The target was a DNA-binding response regulator of the NarL/FixJ family from Rhizobium, possibly represented here by a single domain.

Target sequence: MKRLRGWMEIDDLRLLAGKHLLIVESGDLVADAVRLALEKAGVVIVGPASSAEIGLALLDIARIDGAILDIRIEGDVVFPLAERLQDAQIPFVFAMSVFAMPHADADIAARYGGYLLSENPSALAEIAKALFASRENGG

Starting 65-residue minibinder: PSLEEALRRLREFAEKHKDAVRVRWFGDGMLIIEPGPGLSKEELRELVRILFEIAREAEEEERRQ

Folding the sequences together gives this model.
């Protein structure tokens, strides 16, 4: 049973409700289970965009409240997108998987076999807080 | 430049800019990097370069296995 997931995760995931979230990824970052979890939280997913060029085009035509950028796409084209988001004051995070860490191959397959973010509810909660938690004086 | 060196560069960057960047590590395979509004465009460009090196080195290390 997933008792610890419910209470803390639900409060943080409520930050996502109603948000339009741009996701730029090559297909490795947001598996179907993560997409479903985001939609259950009330997120409107913009994309997913398979390239930074598509992400830039979506910024011109869609409401974007926040973004998740997979830097594994192409680093030199991801920067113009990140710069546009920064200029527009749209919060964003970089998220990436580092499967090649020497001790992690079997762990990654067990932990991330199609569930890169959904198998780690803390990662979704941290993304929600990074993007949409109000900046408080009480750090 | 090894994966270990690239990850060290990220740690050093985050420490130097601790008021403007947060890095979170999840398990042995997920990094979430949060650039804040205080990060300059030049610093954002350097961060992206570091992250791209990590991605490249991780991919190369995976192929050697």
């Amino acid at each position: 049973m997933k008792r610890l997931r419910g209470w803390m995760e639900i409060d943080d995931l409520r930050l996502l409700a109603g948000k339009h979230l741009l996701i730029v990824e090559s297909g490795d970052l947001v598996a179907d289970a993560v997409r479903l979890a985001l939609e259950k939280a009330g997120v409107v997913i913009v994309g997913p965009a398979s390239s930074a060029e598509i992400g830039l085009a979506l910024l011109d035509i869609a409401r974007i409240d926040g973004a998740i950028l997979d830097i594994r796409i192409e680093g030199d084209v991801v920067f113009p997108l990140a710069e546009r988001l920064q200029d527009a004051q749209i919060p964003f995070v970089f998220a990436m998987s580092v499967f090649a860490m020497p001790h992690a191959d079997a762990d990654i397959a067990a932990r991330y076999g199609g569930y890169l973010l959904s198998e780690n509810p803390s990662a979704l909660a941290e993304i929600a807080k990074a993007l949409f938690a109000s900046r408080e004086n009480g750090g | 430049p090894s994966l270990e060196e690239a990850l060290r560069r990220l740690r050093e960057f985050a420490e130097k800019h601790k008021d403007a960047v947060r890095v979170r590590w999840f398990g042995d395979g997920m990094l979430i990097i949060e650039p804040g509004p205080g990060l300059s465009k030049e610093e954002l460009r350097e961060l992206v370069r570091i992250l791209f090196e990590i991605a490249r080195e991780a991919e190369e290390e995976e192929r050697r296995q």

The site centred on the target's F92–S97 strand, flanked by helical residues around F79 on one side and A123 and E126 on the other. The binder's second strand paired with the target strand, and its second helix lay over target F79 and F94. All structures and binding effects here are computed estimates that only experiments could confirm.

Each step edited the best design so far, called the template, and was compared with it. Edits always name binder residues.

Step 1 was L44F/V48I, in the second helix. L44 had rested against target F79, A82, Q86 and F94, and V48 against target G75, F79 and F94. The pair was predicted to be severely damaging. The binder shifted, F44 traded target Q86 and F94 for E83 and F92, and binder L39 lost its backbone hydrogen bond to target Q86. The added bulk probably crowded this face, though neither edit was tested alone.

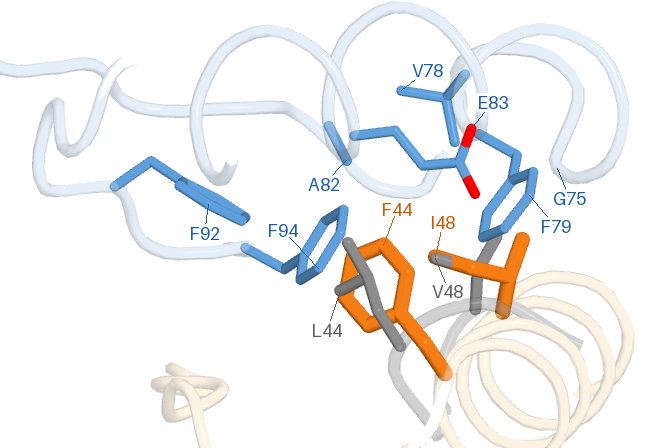
L44F/V48I beside target F79, A82, E83 and F94, with old side chains gray, new ones orange and target residues blue. Throughout, dashed lines are the polar contacts of just the one model drawn; only those that persist from model to model count as bonds in the text.

Step 2, M30L, changed a second-strand residue that touched target L29 and L117. It outperformed the starting design in silico and became the template. L30 lay against target L116 and L117, while binder W25 reached target V98 and binder I32 reached target A95. Leucine stays hydrophobic but is less flexible than methionine, which may have helped seat the strand.

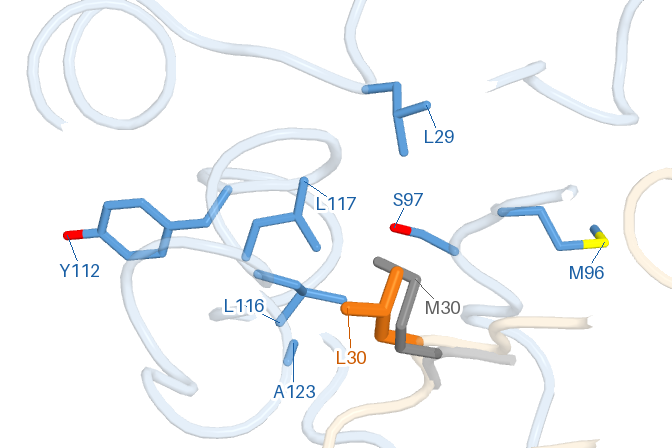
M30L with target L29, L116 and L117.

In step 3, D28Y replaced a loop residue with no consistent target contact. The predicted effect was neutral, and the template stayed. The tyrosine reached target I108 and Y112, but binder L30 left target L117, so gains and losses may have cancelled.

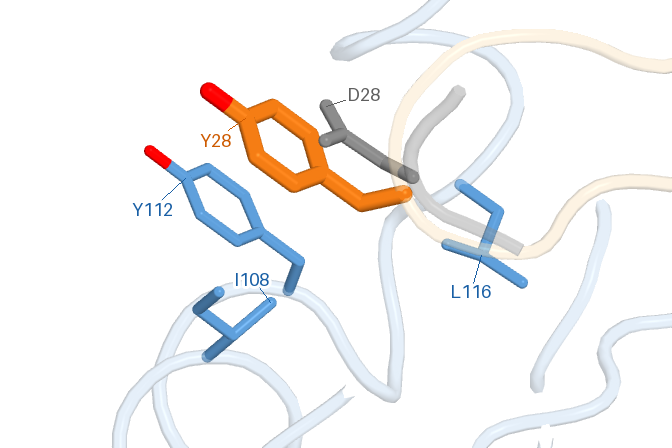
D28Y with target I108, Y112 and L116.

Step 4 combined I33L/L51S. On the second strand, I33 had contacted target F94 through both its side chain and a backbone hydrogen bond; on the second helix, L51 had touched target I71 and F94. The variant scored far below the template. L33 kept its contacts, but S51 and binder L44 both lost target F94. A small polar serine likely left that ring poorly covered, although the leucine may also have contributed.

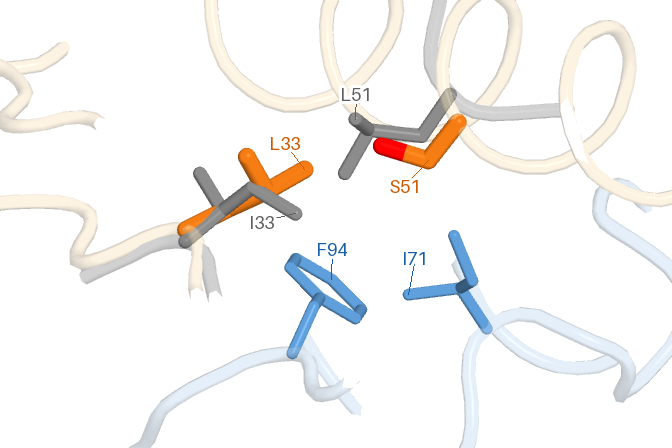
I33L/L51S with target I71 and F94.

Step 5 tried I33R alone at the same contact with target F94. Its predicted effect was strongly negative. The backbone bond survived, but the side chain left the ring, the binder moved, and the salt bridge from binder R24 to target E126 broke. A long, charged side chain seemed ill suited to this hydrophobic spot.

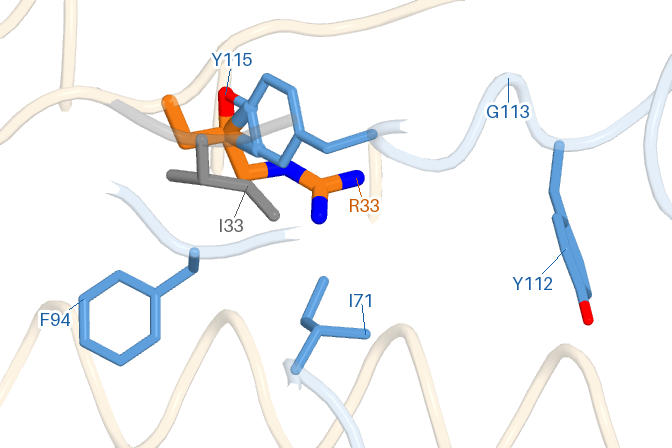
I33R with target I71, F94 and Y112.

Step 6 was L31I/E34H, both on the second strand. L31 had hydrogen-bonded to the backbone of target M96 and touched M96 and V98, while E34 had touched target V93 and A130. The pair was predicted to be advantageous and joined M30L in the template. Both positions kept their contacts, and H34 added a hydrogen bond to the backbone of target A130. Binder D28 also bonded to target N120, and binder I33 reached target M96. Isoleucine's preference for strands and the histidine's new bond were both plausible causes, and no variant separated them.

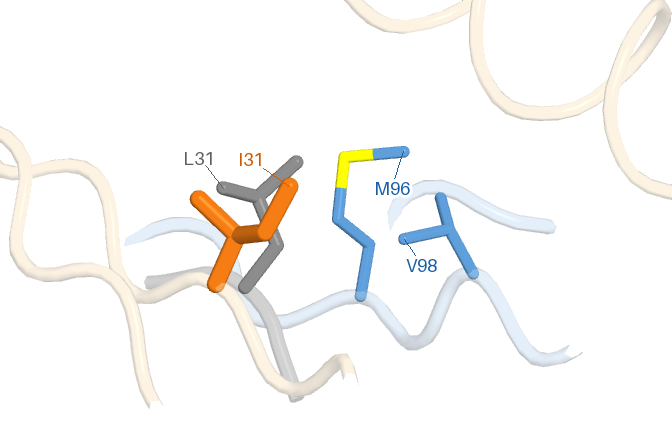
L31I with target M96 and V98.

Step 7, D28H/I33Y, altered the loop residue bonded to target N120 and the strand residue covering target F94 and M96. It underperformed badly in silico. The strand pairing slipped: binder I32 took over the backbone bond to target F94, Y33 moved to target A130, and H28 lay along target G113–Y115. The bulky tyrosine may not have fitted in the original register, but the histidine's share was unknown.

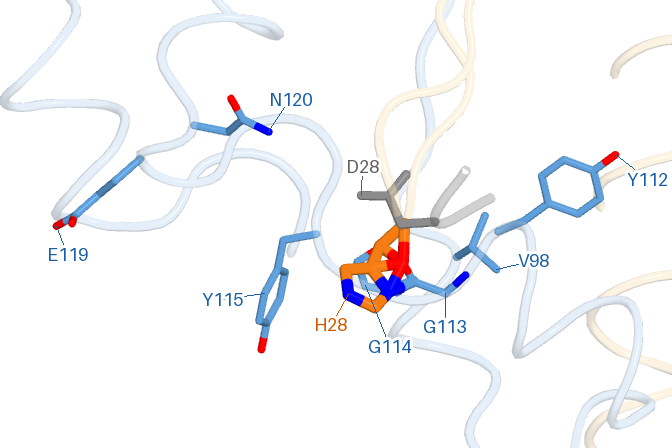
D28H with target V98, G114, Y115 and N120.

Step 8 paired L3I/E62W in the first and second helices, where L3 had only grazed target A100 and E62 target F99. The edits were predicted to be tolerated, without gain, and were not kept. I3 met target V98, and W62 met target M101 and P102. These contacts were probably too peripheral to matter.

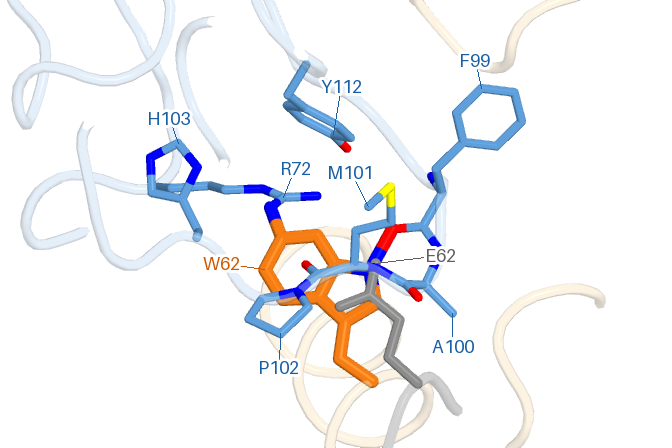
E62W with target F99, M101 and P102.

In step 9, F52Y added a hydroxyl to a second-helix ring lying against target E74 and G75. It scored about level with the template, which was retained. Y52 kept only the G75 contact, suggesting that the hydroxyl found no useful partner.

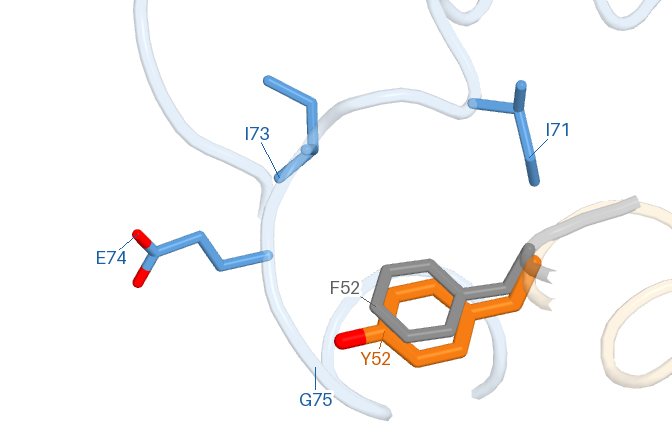
F52Y with target E74 and G75.

Step 10, I33M, returned to the strand residue over target F94 and M96. It was predicted to be highly damaging. M33 held on to F94 but lost M96, and its binder neighbours I31 and I32 lost target V98 and A95. Hydrophobicity alone was apparently insufficient. Isoleucine branches next to the backbone, unlike leucine, arginine, tyrosine or methionine, and that shape may have both steadied the strand and fitted the site.

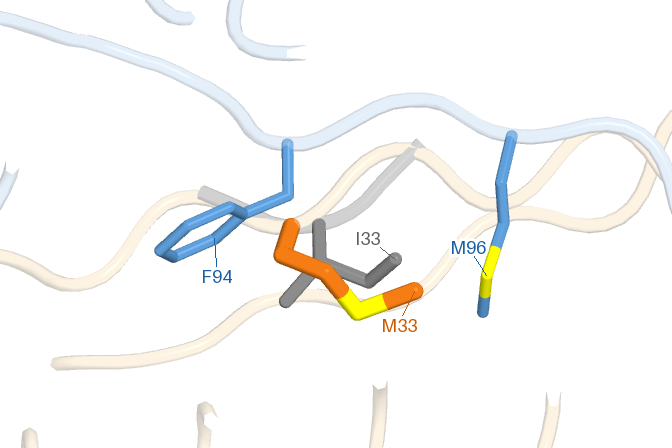
I33M with target F94 and M96.

Step 11 was R45K/F52Y, in the second helix, where R45 had leaned on target F79 and F52 on target E74 and G75. Performance in silico was essentially unchanged, so the template stood. K45 still touched F79, and Y52 again touched only G75. The carbon chain of lysine could presumably cover the ring much as arginine's did.

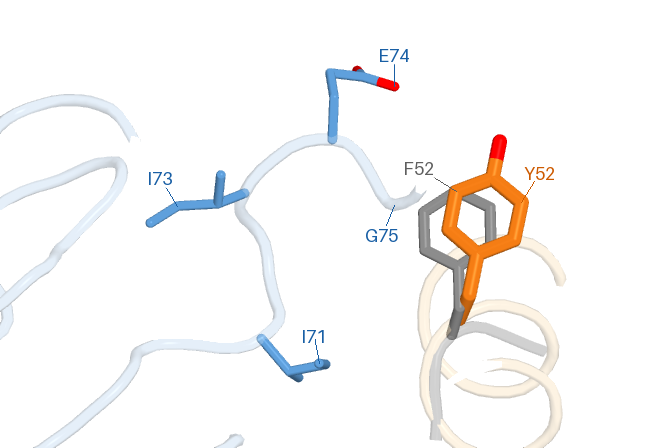
F52Y with target I71, E74 and G75.

Step 12, L30N/P35V, edited both ends of the second strand. L30 now lay against target N120, and P35 against target F92 and F94. The predicted effect was negative. N30 hydrogen-bonded to the backbone of target L116 and V35 kept both rings, but binder K41 lost its salt bridge to target E83, and binder L44 lost target Q86 and F92. Removing the rigid proline may have loosened the nearby helix, or position 30 may have needed a nonpolar residue.

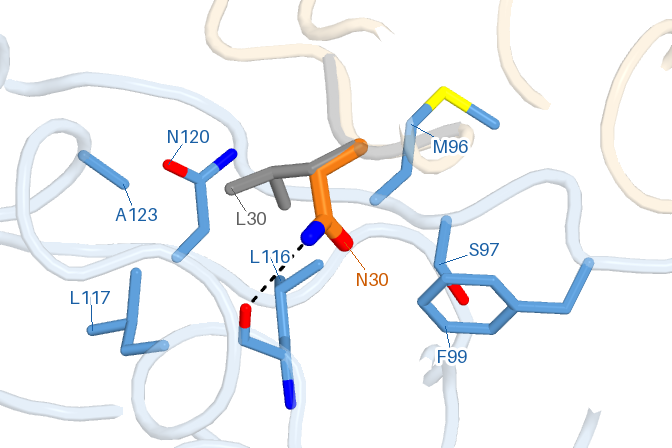
L30N with target L116, L117 and N120.

Step 13, A55L, enlarged a second-helix residue that just brushed target M96. It was predicted to be tolerated but no better, and was dropped. L55 reached target R72, and binder F52 gained target I71 and V78. The position seemed to have spare room, with little reward for filling it.

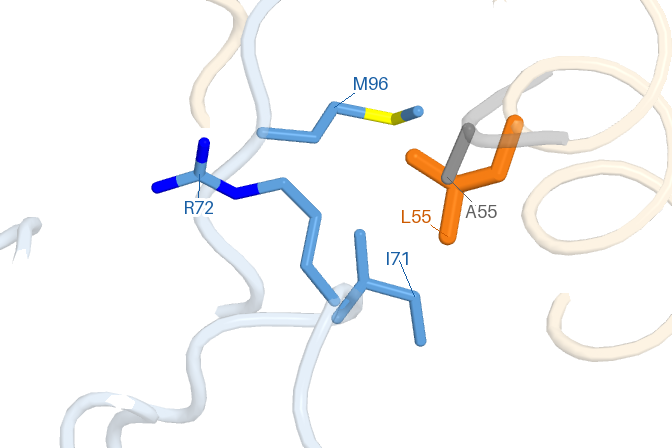
A55L with target I71, R72 and M96.

Step 14 brought S40T/E62I. S40, in the loop before the second helix, had been in marginal contact with target Q86, as had E62 with target F99. The variant scored on a par with the template and did not replace it. T40 remained marginal and I62 touched target A100, again suggesting that the rim contributed little.

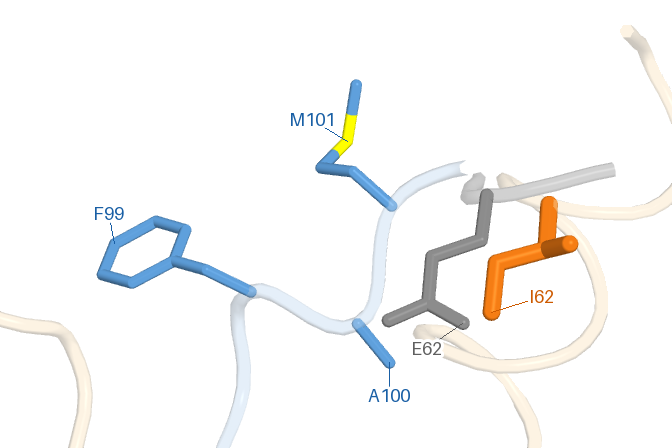
E62I with target F99, A100 and M101.

In step 15, R56E reversed the charge of a second-helix residue with no lasting target contact. The predicted effect was negligible, and the arginine stayed. E56 found no partner either, as expected for a position outside the interface.

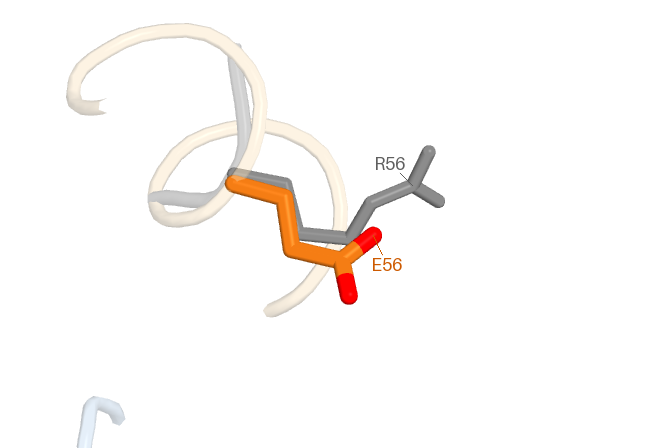
R56E, with no target residue close enough to be drawn.

Step 16 was F26A/L44V. On the first strand, F26 had spanned target N120, S122, A123 and E126, while L44 had covered target F79, A82, Q86, F92 and F94. The design fell far below the template in silico. A26 merely skimmed target G114–L116, and V44 kept only Q86. Shrinking both side chains probably left gaps on either side of the paired strands, though their separate costs were unresolved.

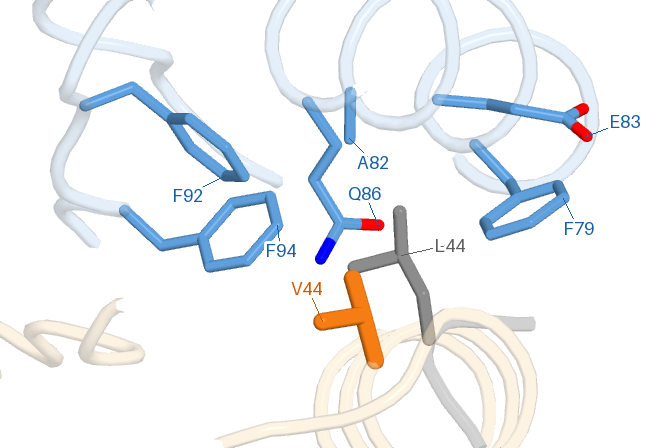
L44V with target F79, A82, Q86, F92 and F94.

Step 17, F26S/S40Y, changed the same ring over target N120, S122, A123 and E126, along with the loop serine that grazed target Q86. The predicted effect was sharply negative. The binder shifted, S26 made only faint contact with target G113 and G114, and Y40 had no stable partner. Losing the phenylalanine was the likely cause, since it was common to this step and the previous one, but it was never tested alone.

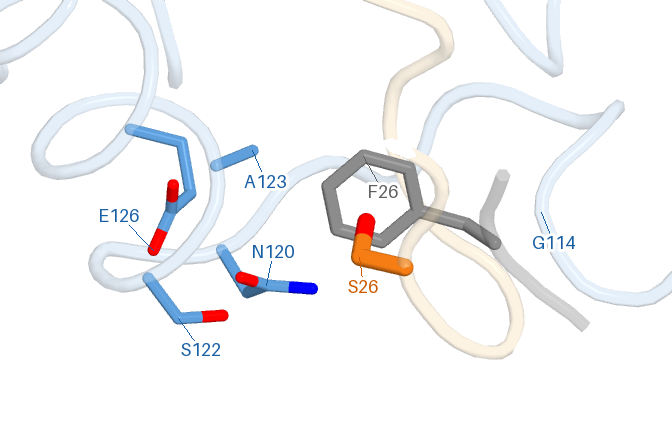
F26S with target N120, S122, A123 and E126.

The best design overall was the template from step 6, carrying M30L/L31I/E34H. It scored far above the starting design, and its interface was predicted with confidence.

Final sequence: PSLEEALRRLREFAEKHKDAVRVRWFGDGLIIIHPGPGLSKEELRELVRILFEIAREAEEEERRQ

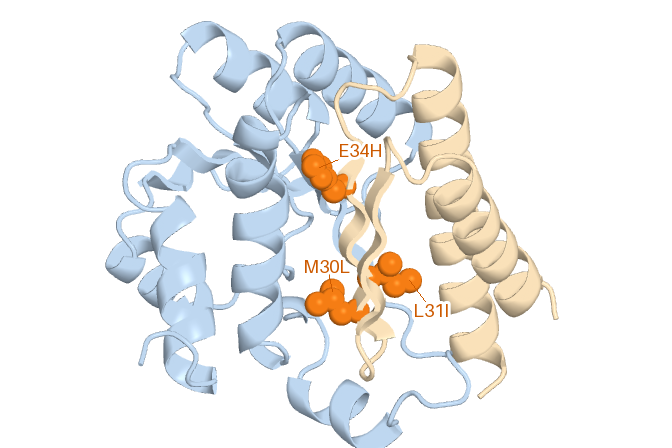
The final complex, with the target pale blue, the binder pale orange and side chains that differ from the start shown as orange spheres.

The predictions favored a binder strand held in register, with backbone bonds from binder G29, I31 and I33 to target V98, M96 and F94. Isoleucine at binder position 33 was the clearest preference, since every variant replacing it fared much worse. Leucine was favored over methionine at 30, and isoleucine at 31 together with a hydrogen-bonding histidine at 34.

Around that strand, the models favored an aromatic ring at binder position 26 against target A123 and E126, and mid-sized aliphatic side chains at 44, 48 and 51 over target F79, F94 and I71, although this evidence came from paired edits. Binder P35 covered target F92 and F94, and salt bridges from binder R24 to target E126 and from binder K41 to target E83 and D87 bordered the interface.

The edits tried at binder positions 3, 45, 52, 55, 56 and 62 made little predicted difference. The changes to avoid, by these predictions, were those that shrank the main hydrophobic contacts, added bulk over target F79 and F94, or put charge or polarity against F94.